Variants of a minibinder against endoribonuclease YbeY

The target is endoribonuclease YbeY from Pseudomonadota: MEPPSRHAGTDIIIEDARWRASVPGTERAIRRALVAVARQGGPDFTQSPAPSILLATDRIVKRLNARFRDKNKPTNVLTFEPLSPMHGGDIVLGYETVRREAAAARRSLRAHLSHLVVHGALHLAGYDHHHPGEAREMEGIETRTLRSLGFGDPWRQGNWQQAGSVRI

The starting binder is: MESERERERKAREARQNFALLWFLARVLGGGLEMAKAALEILPEIRASAERRGDDEFIPEVDALVEAFVERVEELQ

Predicted starting complex, target first:
Amino acid sequence: MEPPSRHAGTDIIIEDARWRASVPGTERAIRRALVAVARQGGPDFTQSPAPSILLATDRIVKRLNARFRDKNKPTNVLTFEPLSPMHGGDIVLGYETVRREAAAARRSLRAHLSHLVVHGALHLAGYDHHHPGEAREMEGIETRTLRSLGFGDPWRQGNWQQAGSVRI
Amino acid sequence: MESERERERKAREARQNFALLWFLARVLGGGLEMAKAALEILPEIRASAERRGDDEFIPEVDALVEAFVERVEELQ
Repeated sequence: MEPPSRHAGTDIIIEDARWRASVPGTERAIRRALVAVARQGGPDFTQSPAPSILLATDRIVKRLNARFRDKNKPTNVLTFEPLSPMHGGDIVLGYETVRREAAAARRSLRAHLSHLVVHGALHLAGYDHHHPGEAREMEGIETRTLRSLGFGDPWRQGNWQQAGSVRI
Repeated sequence: MESERERERKAREARQNFALLWFLARVLGGGLEMAKAALEILPEIRASAERRGDDEFIPEVDALVEAFVERVEELQ
């Protein structure tokens, strides 16, 4: 068991057994992704609490999206903004969509999962597309983070979708 | 006697109920819209727990229902 770190305290709930079956060491992969993005994102990012992660099914994502989100914004990563400065928000992923996207991009499920966690964490930390420079900076951080984890450049494959979020 | 398929179905519903209850507890401090959305989901969770005979889970659902009802009253 690895010792806890600032990001090792993130709650990770796995609702569907296929996640662990398809990505051995699922929780460790997510924690490594969160640590890696915090290192690349700089001091302001590392002072923010890490998000909690719900690894679920598309059925759960659809239920939450229908109840809590504007349905006019498509997303493969569902995020919920933090309720207080002491919380990092939440990321919810559906197994079937993530598997399908990974297959379409010819990436391992581990690589695609890691990318979506990194993207969601950056989005929750305030990186989004409201300013032109932020989008370029966000992509740079994502690229460096995924390379540090041993994965390829996500932007060359053109399979990225913008994360959705819900104001609390 | 329960079949293997029925045991698997109940296990899936239990995991789904747990994940949903966990998530709803995390958004308890949200705004009025969040609380109302939570109160739409919680009865479905409770009904599933009742059908499965999950007697220890039902009080947790009821406690969260009470918390969200109070939250709605605070915000109106």

All structures and outcomes here are predictions, with no measured affinities behind them.

The first mutant is R26Y, in the binder's first helix, where Arg26 forms salt bridges with target Asp11 and Asp90 and a hydrogen bond with target Ser52. The modelled interface deteriorates sharply, and the starting design remains the reference, the best design so far. The mutant cannot be placed reliably on the target, probably because a neutral ring cannot stand in for a positive charge between two carboxylates.

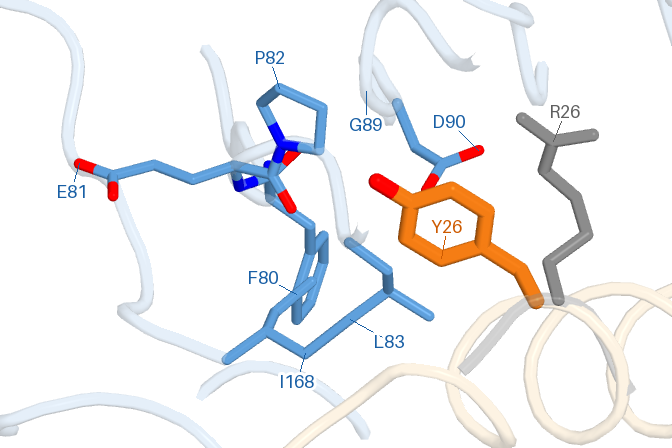
R26Y overlaid on the reference pose near target Phe80, Leu83 and Asp90, with the old side chain gray, the new one orange and target residues blue. Only one of the repeated predictions is pictured each time, with dashes for its possible hydrogen bonds; the discussion ignores those that don't recur across predictions.

V27R alters the neighbouring binder residue, a valine that only grazes target Leu83. The modelled interface improves greatly, making this mutant the reference. Arg27 lies against target Phe80 and Leu83, hydrogen-bonds to the Glu81 backbone and pairs with Asp90. Binder Arg26 gains hydrogen bonds with target His87 and Gly89, while binder Phe23 trades target Phe68 for Val92. Arginine seems to suit this spot by crossing a hydrophobic surface to bring its charge to an acid.

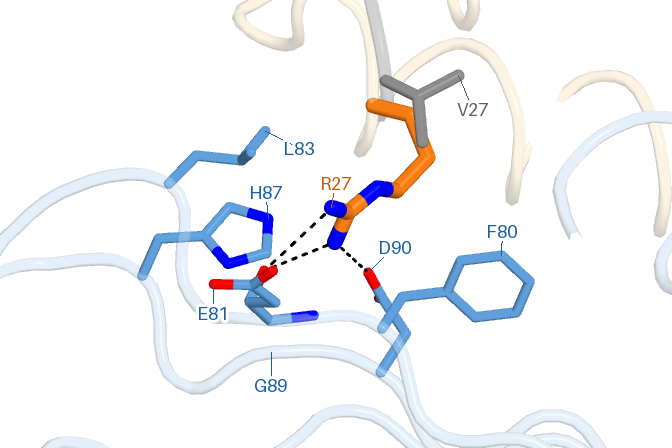
V27R with target Phe80, Glu81, Leu83 and Asp90.

L20T replaces a first-helix leucine that rests on target Leu64. The result is a much poorer modelled interface, so the leucine stays. Threonine makes only glancing contact with target Ile60, and is probably too short and polar to cover this hydrophobic face of the target helix.

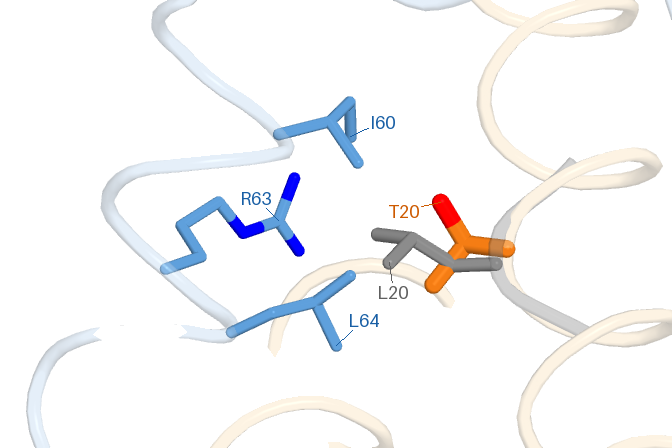
L20T with target Ile60, Arg63 and Leu64.

R27Q exchanges the binder arginine that reaches target Phe80, Glu81, Leu83 and Asp90. Here the modelled interface deteriorates badly, and the edit is dropped. Gln27 makes just a hydrogen bond to target Asp90, although binder Phe23 regains target Phe68. In this reference, that apparently does not repay the lost salt bridge, backbone bond and packing.

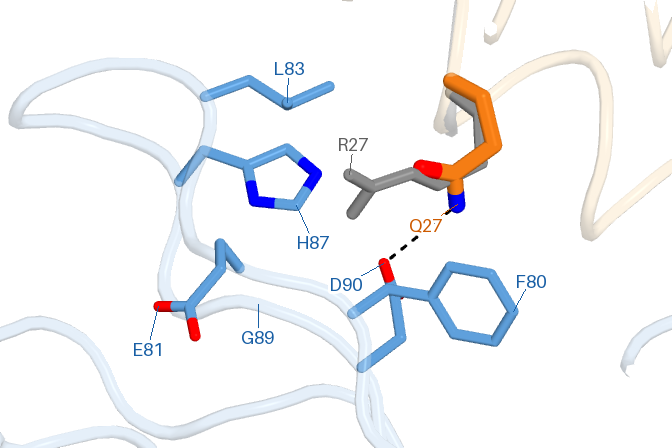
R27Q with target Phe80, Glu81, Leu83 and Asp90.

L20F puts an aromatic ring where binder Leu20 meets target Leu64. The modelled interface deteriorates, and the reference stands. Phe20 touches target Ile60, Arg63 and Leu64, and nearby binder residues pick up target Ile13 and Leu54, but binder Phe23 loses target Asp90. The contacts do not clearly explain the result; perhaps the larger ring changes how the helix sits.

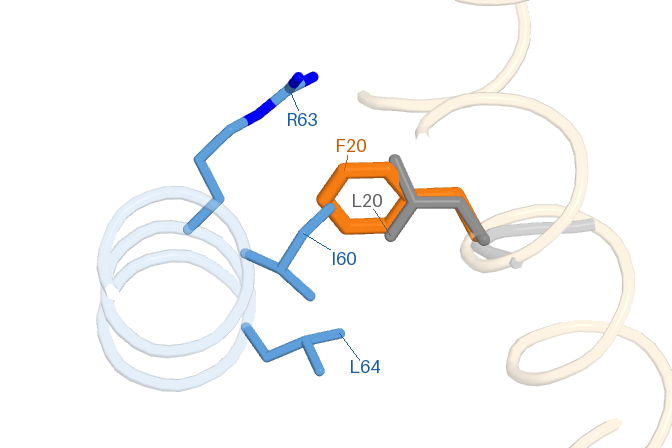
L20F with target Ile60, Arg63 and Leu64.

R26S shortens the binder arginine that now bonds to target Ser52, His87, Gly89 and Asp90. A large deterioration of the modelled interface follows, so Arg26 is kept. Serine merely brushes target Leu83, His87 and Asp90, and binder Ala37 loses target Arg67. Polarity alone seems insufficient here without arginine's reach and charge.

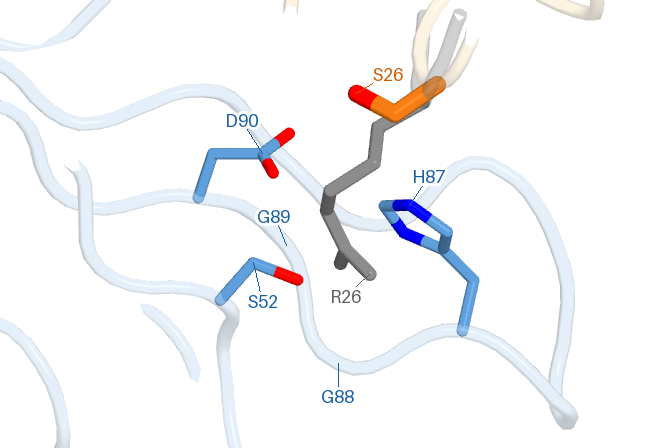
R26S with target Ser52, His87, Gly89 and Asp90.

In R27H, histidine replaces the binder arginine lying across target Phe80 and Leu83 and bonded to Glu81 and Asp90. The modelled interface is far worse, leaving the reference as it is. His27 keeps both hydrophobic contacts and hydrogen-bonds to target Asp90, but the salt bridge and the Glu81 backbone bond are gone, and binder Phe23 and Arg26 also shed contacts. A shorter, mostly neutral ring probably supports this reference's polar network less well.

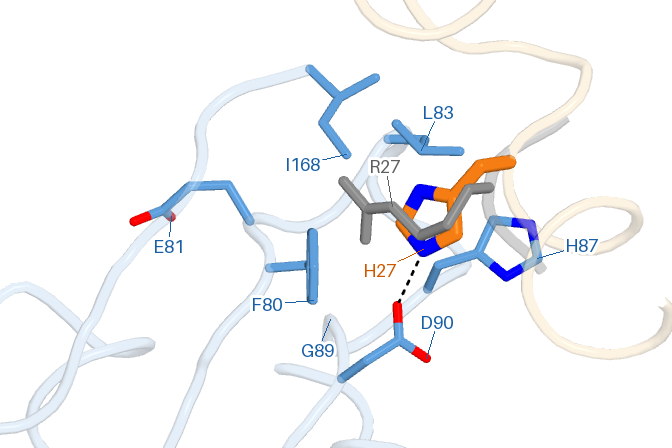
R27H with target Phe80, Glu81, Leu83 and Asp90.

F23R changes a first-helix phenylalanine that sits among target Leu54, Leu64, Phe80, Asp90 and Val92. The modelled interface deteriorates severely, and Phe23 is retained. No dependable binding arrangement is predicted. Even with target Asp90 nearby, burying a charge in this largely nonpolar hollow is likely to be costly.

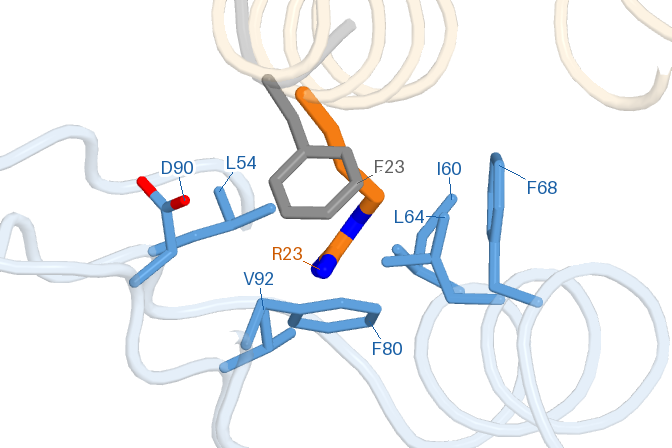
F23R overlaid on the reference pose among target Leu54, Leu64, Phe80, Asp90 and Val92.

A19Y/E44F edits two binder helices: Ala19 in the first touches target Glu15, and Glu44 in the second forms a salt bridge with target Arg63. Together they make the modelled interface much worse, and neither is carried forward. The binder's placement becomes uncertain. Tyrosine may crowd the target and phenylalanine removes a charge pair, but their effects cannot be separated.

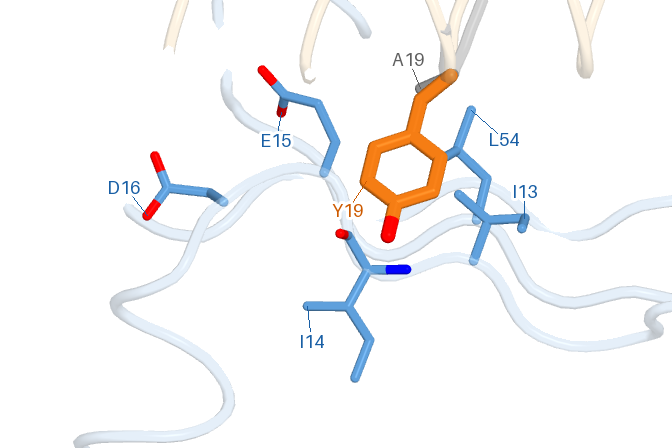
A19Y overlaid on the reference pose near target Ile13, Glu15 and Leu54.

L20D/R26I replaces both the binder leucine on target Leu64 and the binder arginine bonded to target Ser52, His87, Gly89 and Asp90. The modelled interface deteriorates steeply, so the pair is discarded. The prediction settles on no reliable complex. A charge against a hydrophobic surface and a hydrocarbon in a polar site are both plausible causes, consistent with the single edits at these positions.

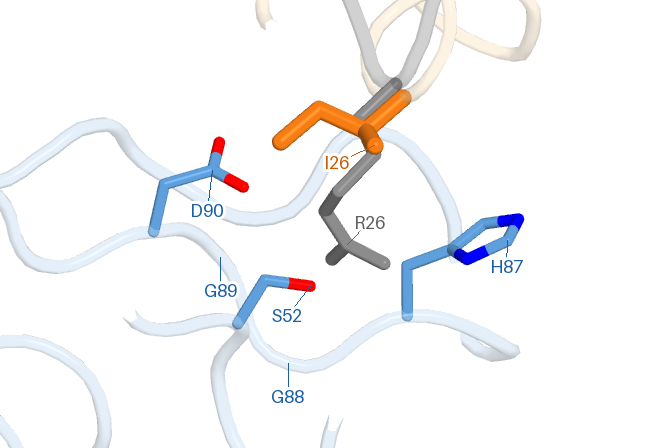
R26I with target Ser52, His87, Gly89 and Asp90.

A37V enlarges an alanine in the binder's second helix that contacts target Arg67 and Phe68. The modelled interface is essentially unchanged, and the reference keeps alanine. Valine touches the same residues, while binder Arg26 adds packing against target His87 and binder Gln16 loses target Ile60. There appears to be room for the extra methyl groups but little to gain from them.

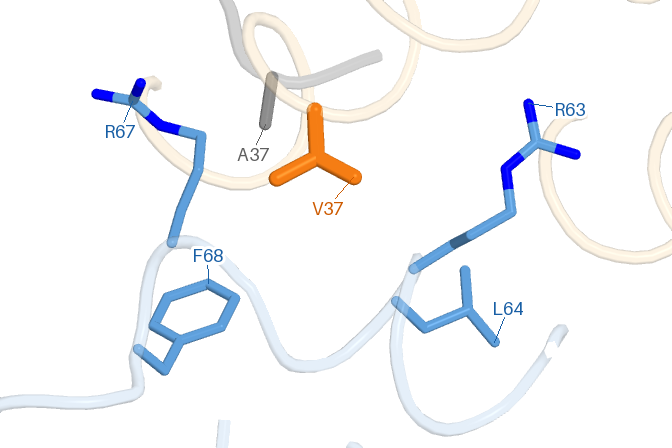
A37V with target Arg67 and Phe68.

Q16E adds a charge to the binder's first helix, where Gln16 touches target Glu15 and Ile60 and hydrogen-bonds to Arg59. The modelled interface improves, and this mutant, which also carries V27R, becomes the reference. Glu16 lies against target Arg59 and Ile60 and forms a salt bridge with that arginine. The new pairing presumably outweighs the like charges now close together: binder Glu16 with target Glu15, and binder Arg12 with target Arg59.

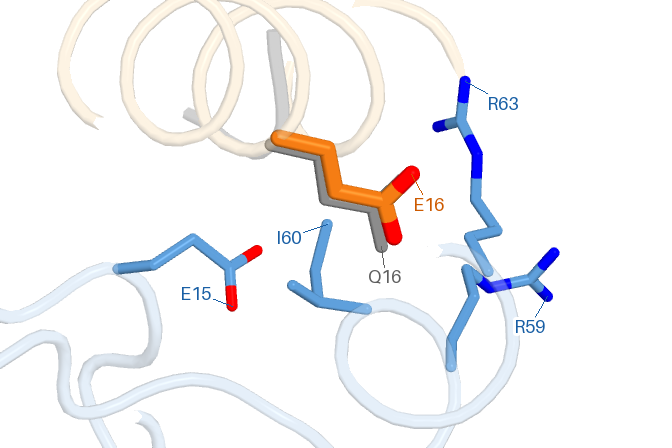
Q16E with target Glu15, Arg59 and Ile60.

M34S/E60R changes binder Met34, which reaches from the second helix to target Phe68 and Phe80, and binder Glu60, a third-helix residue with no lasting target contact. With this pair the modelled interface improves, and both edits join the reference. Ser34 hardly reaches target Phe68, and Arg60 finds no steady partner. Binder Phe23 and Leu24 now contact target Phe68, while binder Glu16 loses its packing against target Arg59 but keeps the salt bridge. The smaller serine may let the first helix close on that phenylalanine, or Arg60 may act through the binder's overall charge or fold; neither edit can be credited alone.

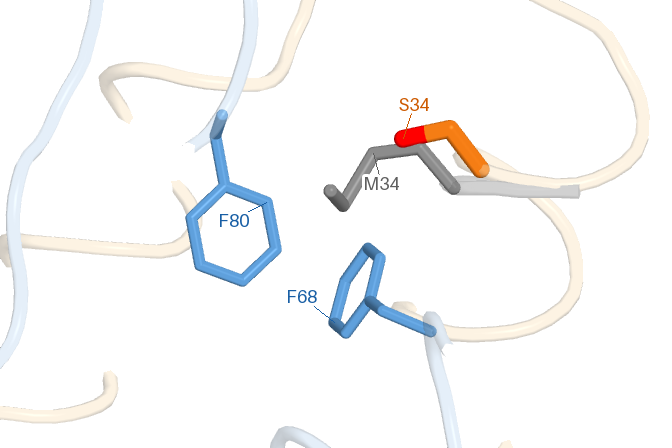
M34S with target Phe68 and Phe80.

R27Q is now made in this reference, where binder Arg27 still engages target Phe80, Glu81, Leu83 and Asp90. This time the modelled interface holds about level, and arginine stays. Gln27 again hydrogen-bonds to target Asp90, but also touches target Phe68. That contact, or support from the edits adopted in between, may explain why a previously costly edit is tolerated.

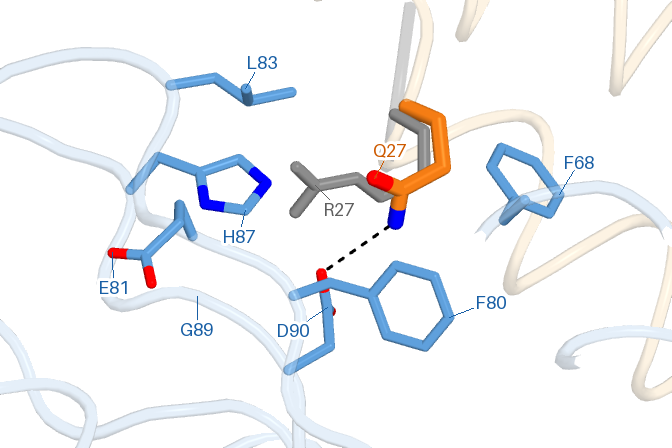
R27Q with target Phe68, Phe80, Leu83 and Asp90.

E56D shortens a glutamate in a binder loop that has no persistent contact with the target. It makes no appreciable difference to the modelled interface and is not kept. Asp56 likewise has no steady partner, so trimming this side chain while preserving its charge probably alters little that the target encounters.

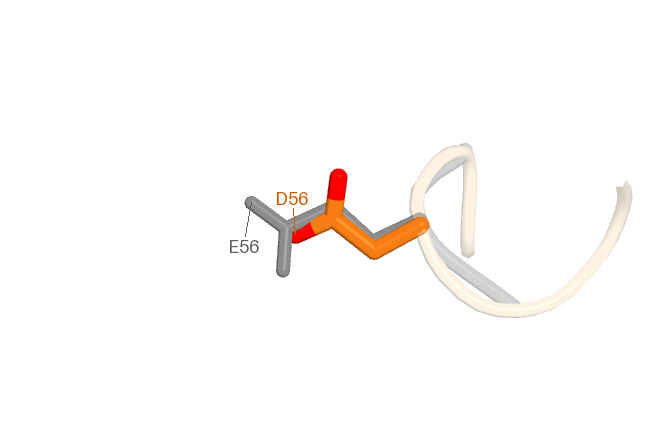
E56D, with no target residue near enough to be drawn.

The best design overall is Q16E/V27R/M34S/E60R, whose modelled interface is confidently predicted and much improved over the start. Its sequence is: MESERERERKAREARENFALLWFLARRLGGGLESAKAALEILPEIRASAERRGDDEFIPRVDALVEAFVERVEELQ

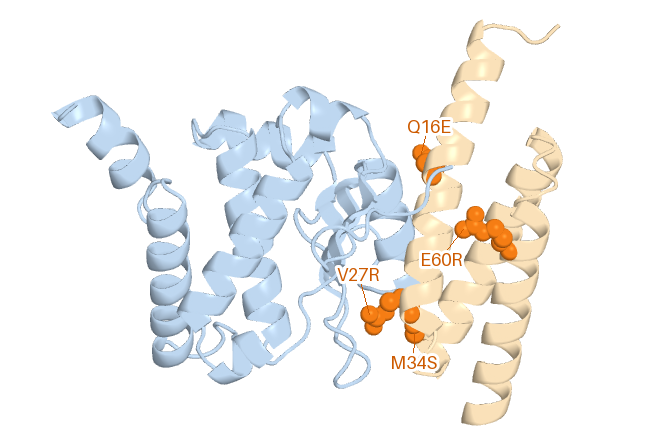
The whole final complex, with the target pale blue, the binder pale orange and the side chains changed by Q16E/V27R/M34S/E60R as orange spheres.

Against this target, the predictions favor a first helix with a hydrophobic centre flanked by matched charges. At the centre, binder Phe23 sits among target Leu64, Phe68, Phe80 and Val92, and position 20 prefers leucine to either threonine or phenylalanine. Binder Trp22 and Leu24 add packing, though neither is varied. On one flank, target Asp90 and its neighbours call for arginine at binder position 26 and favor it at 27, where glutamine matches it only in the later background. On the other, glutamate at binder position 16 complements target Arg59.

In the second helix, binder Glu40 pairs with target Arg67 and binder Glu44 with target Arg63 and Arg67, although neither is tested alone. Binder position 37 accepts alanine or valine, and Ser34 is favored in combination with binder Arg60. The predictions argue against a charge at position 23, a short polar residue at 20, the loss of arginine at 26, and bulky aromatics at 19 and 44 together.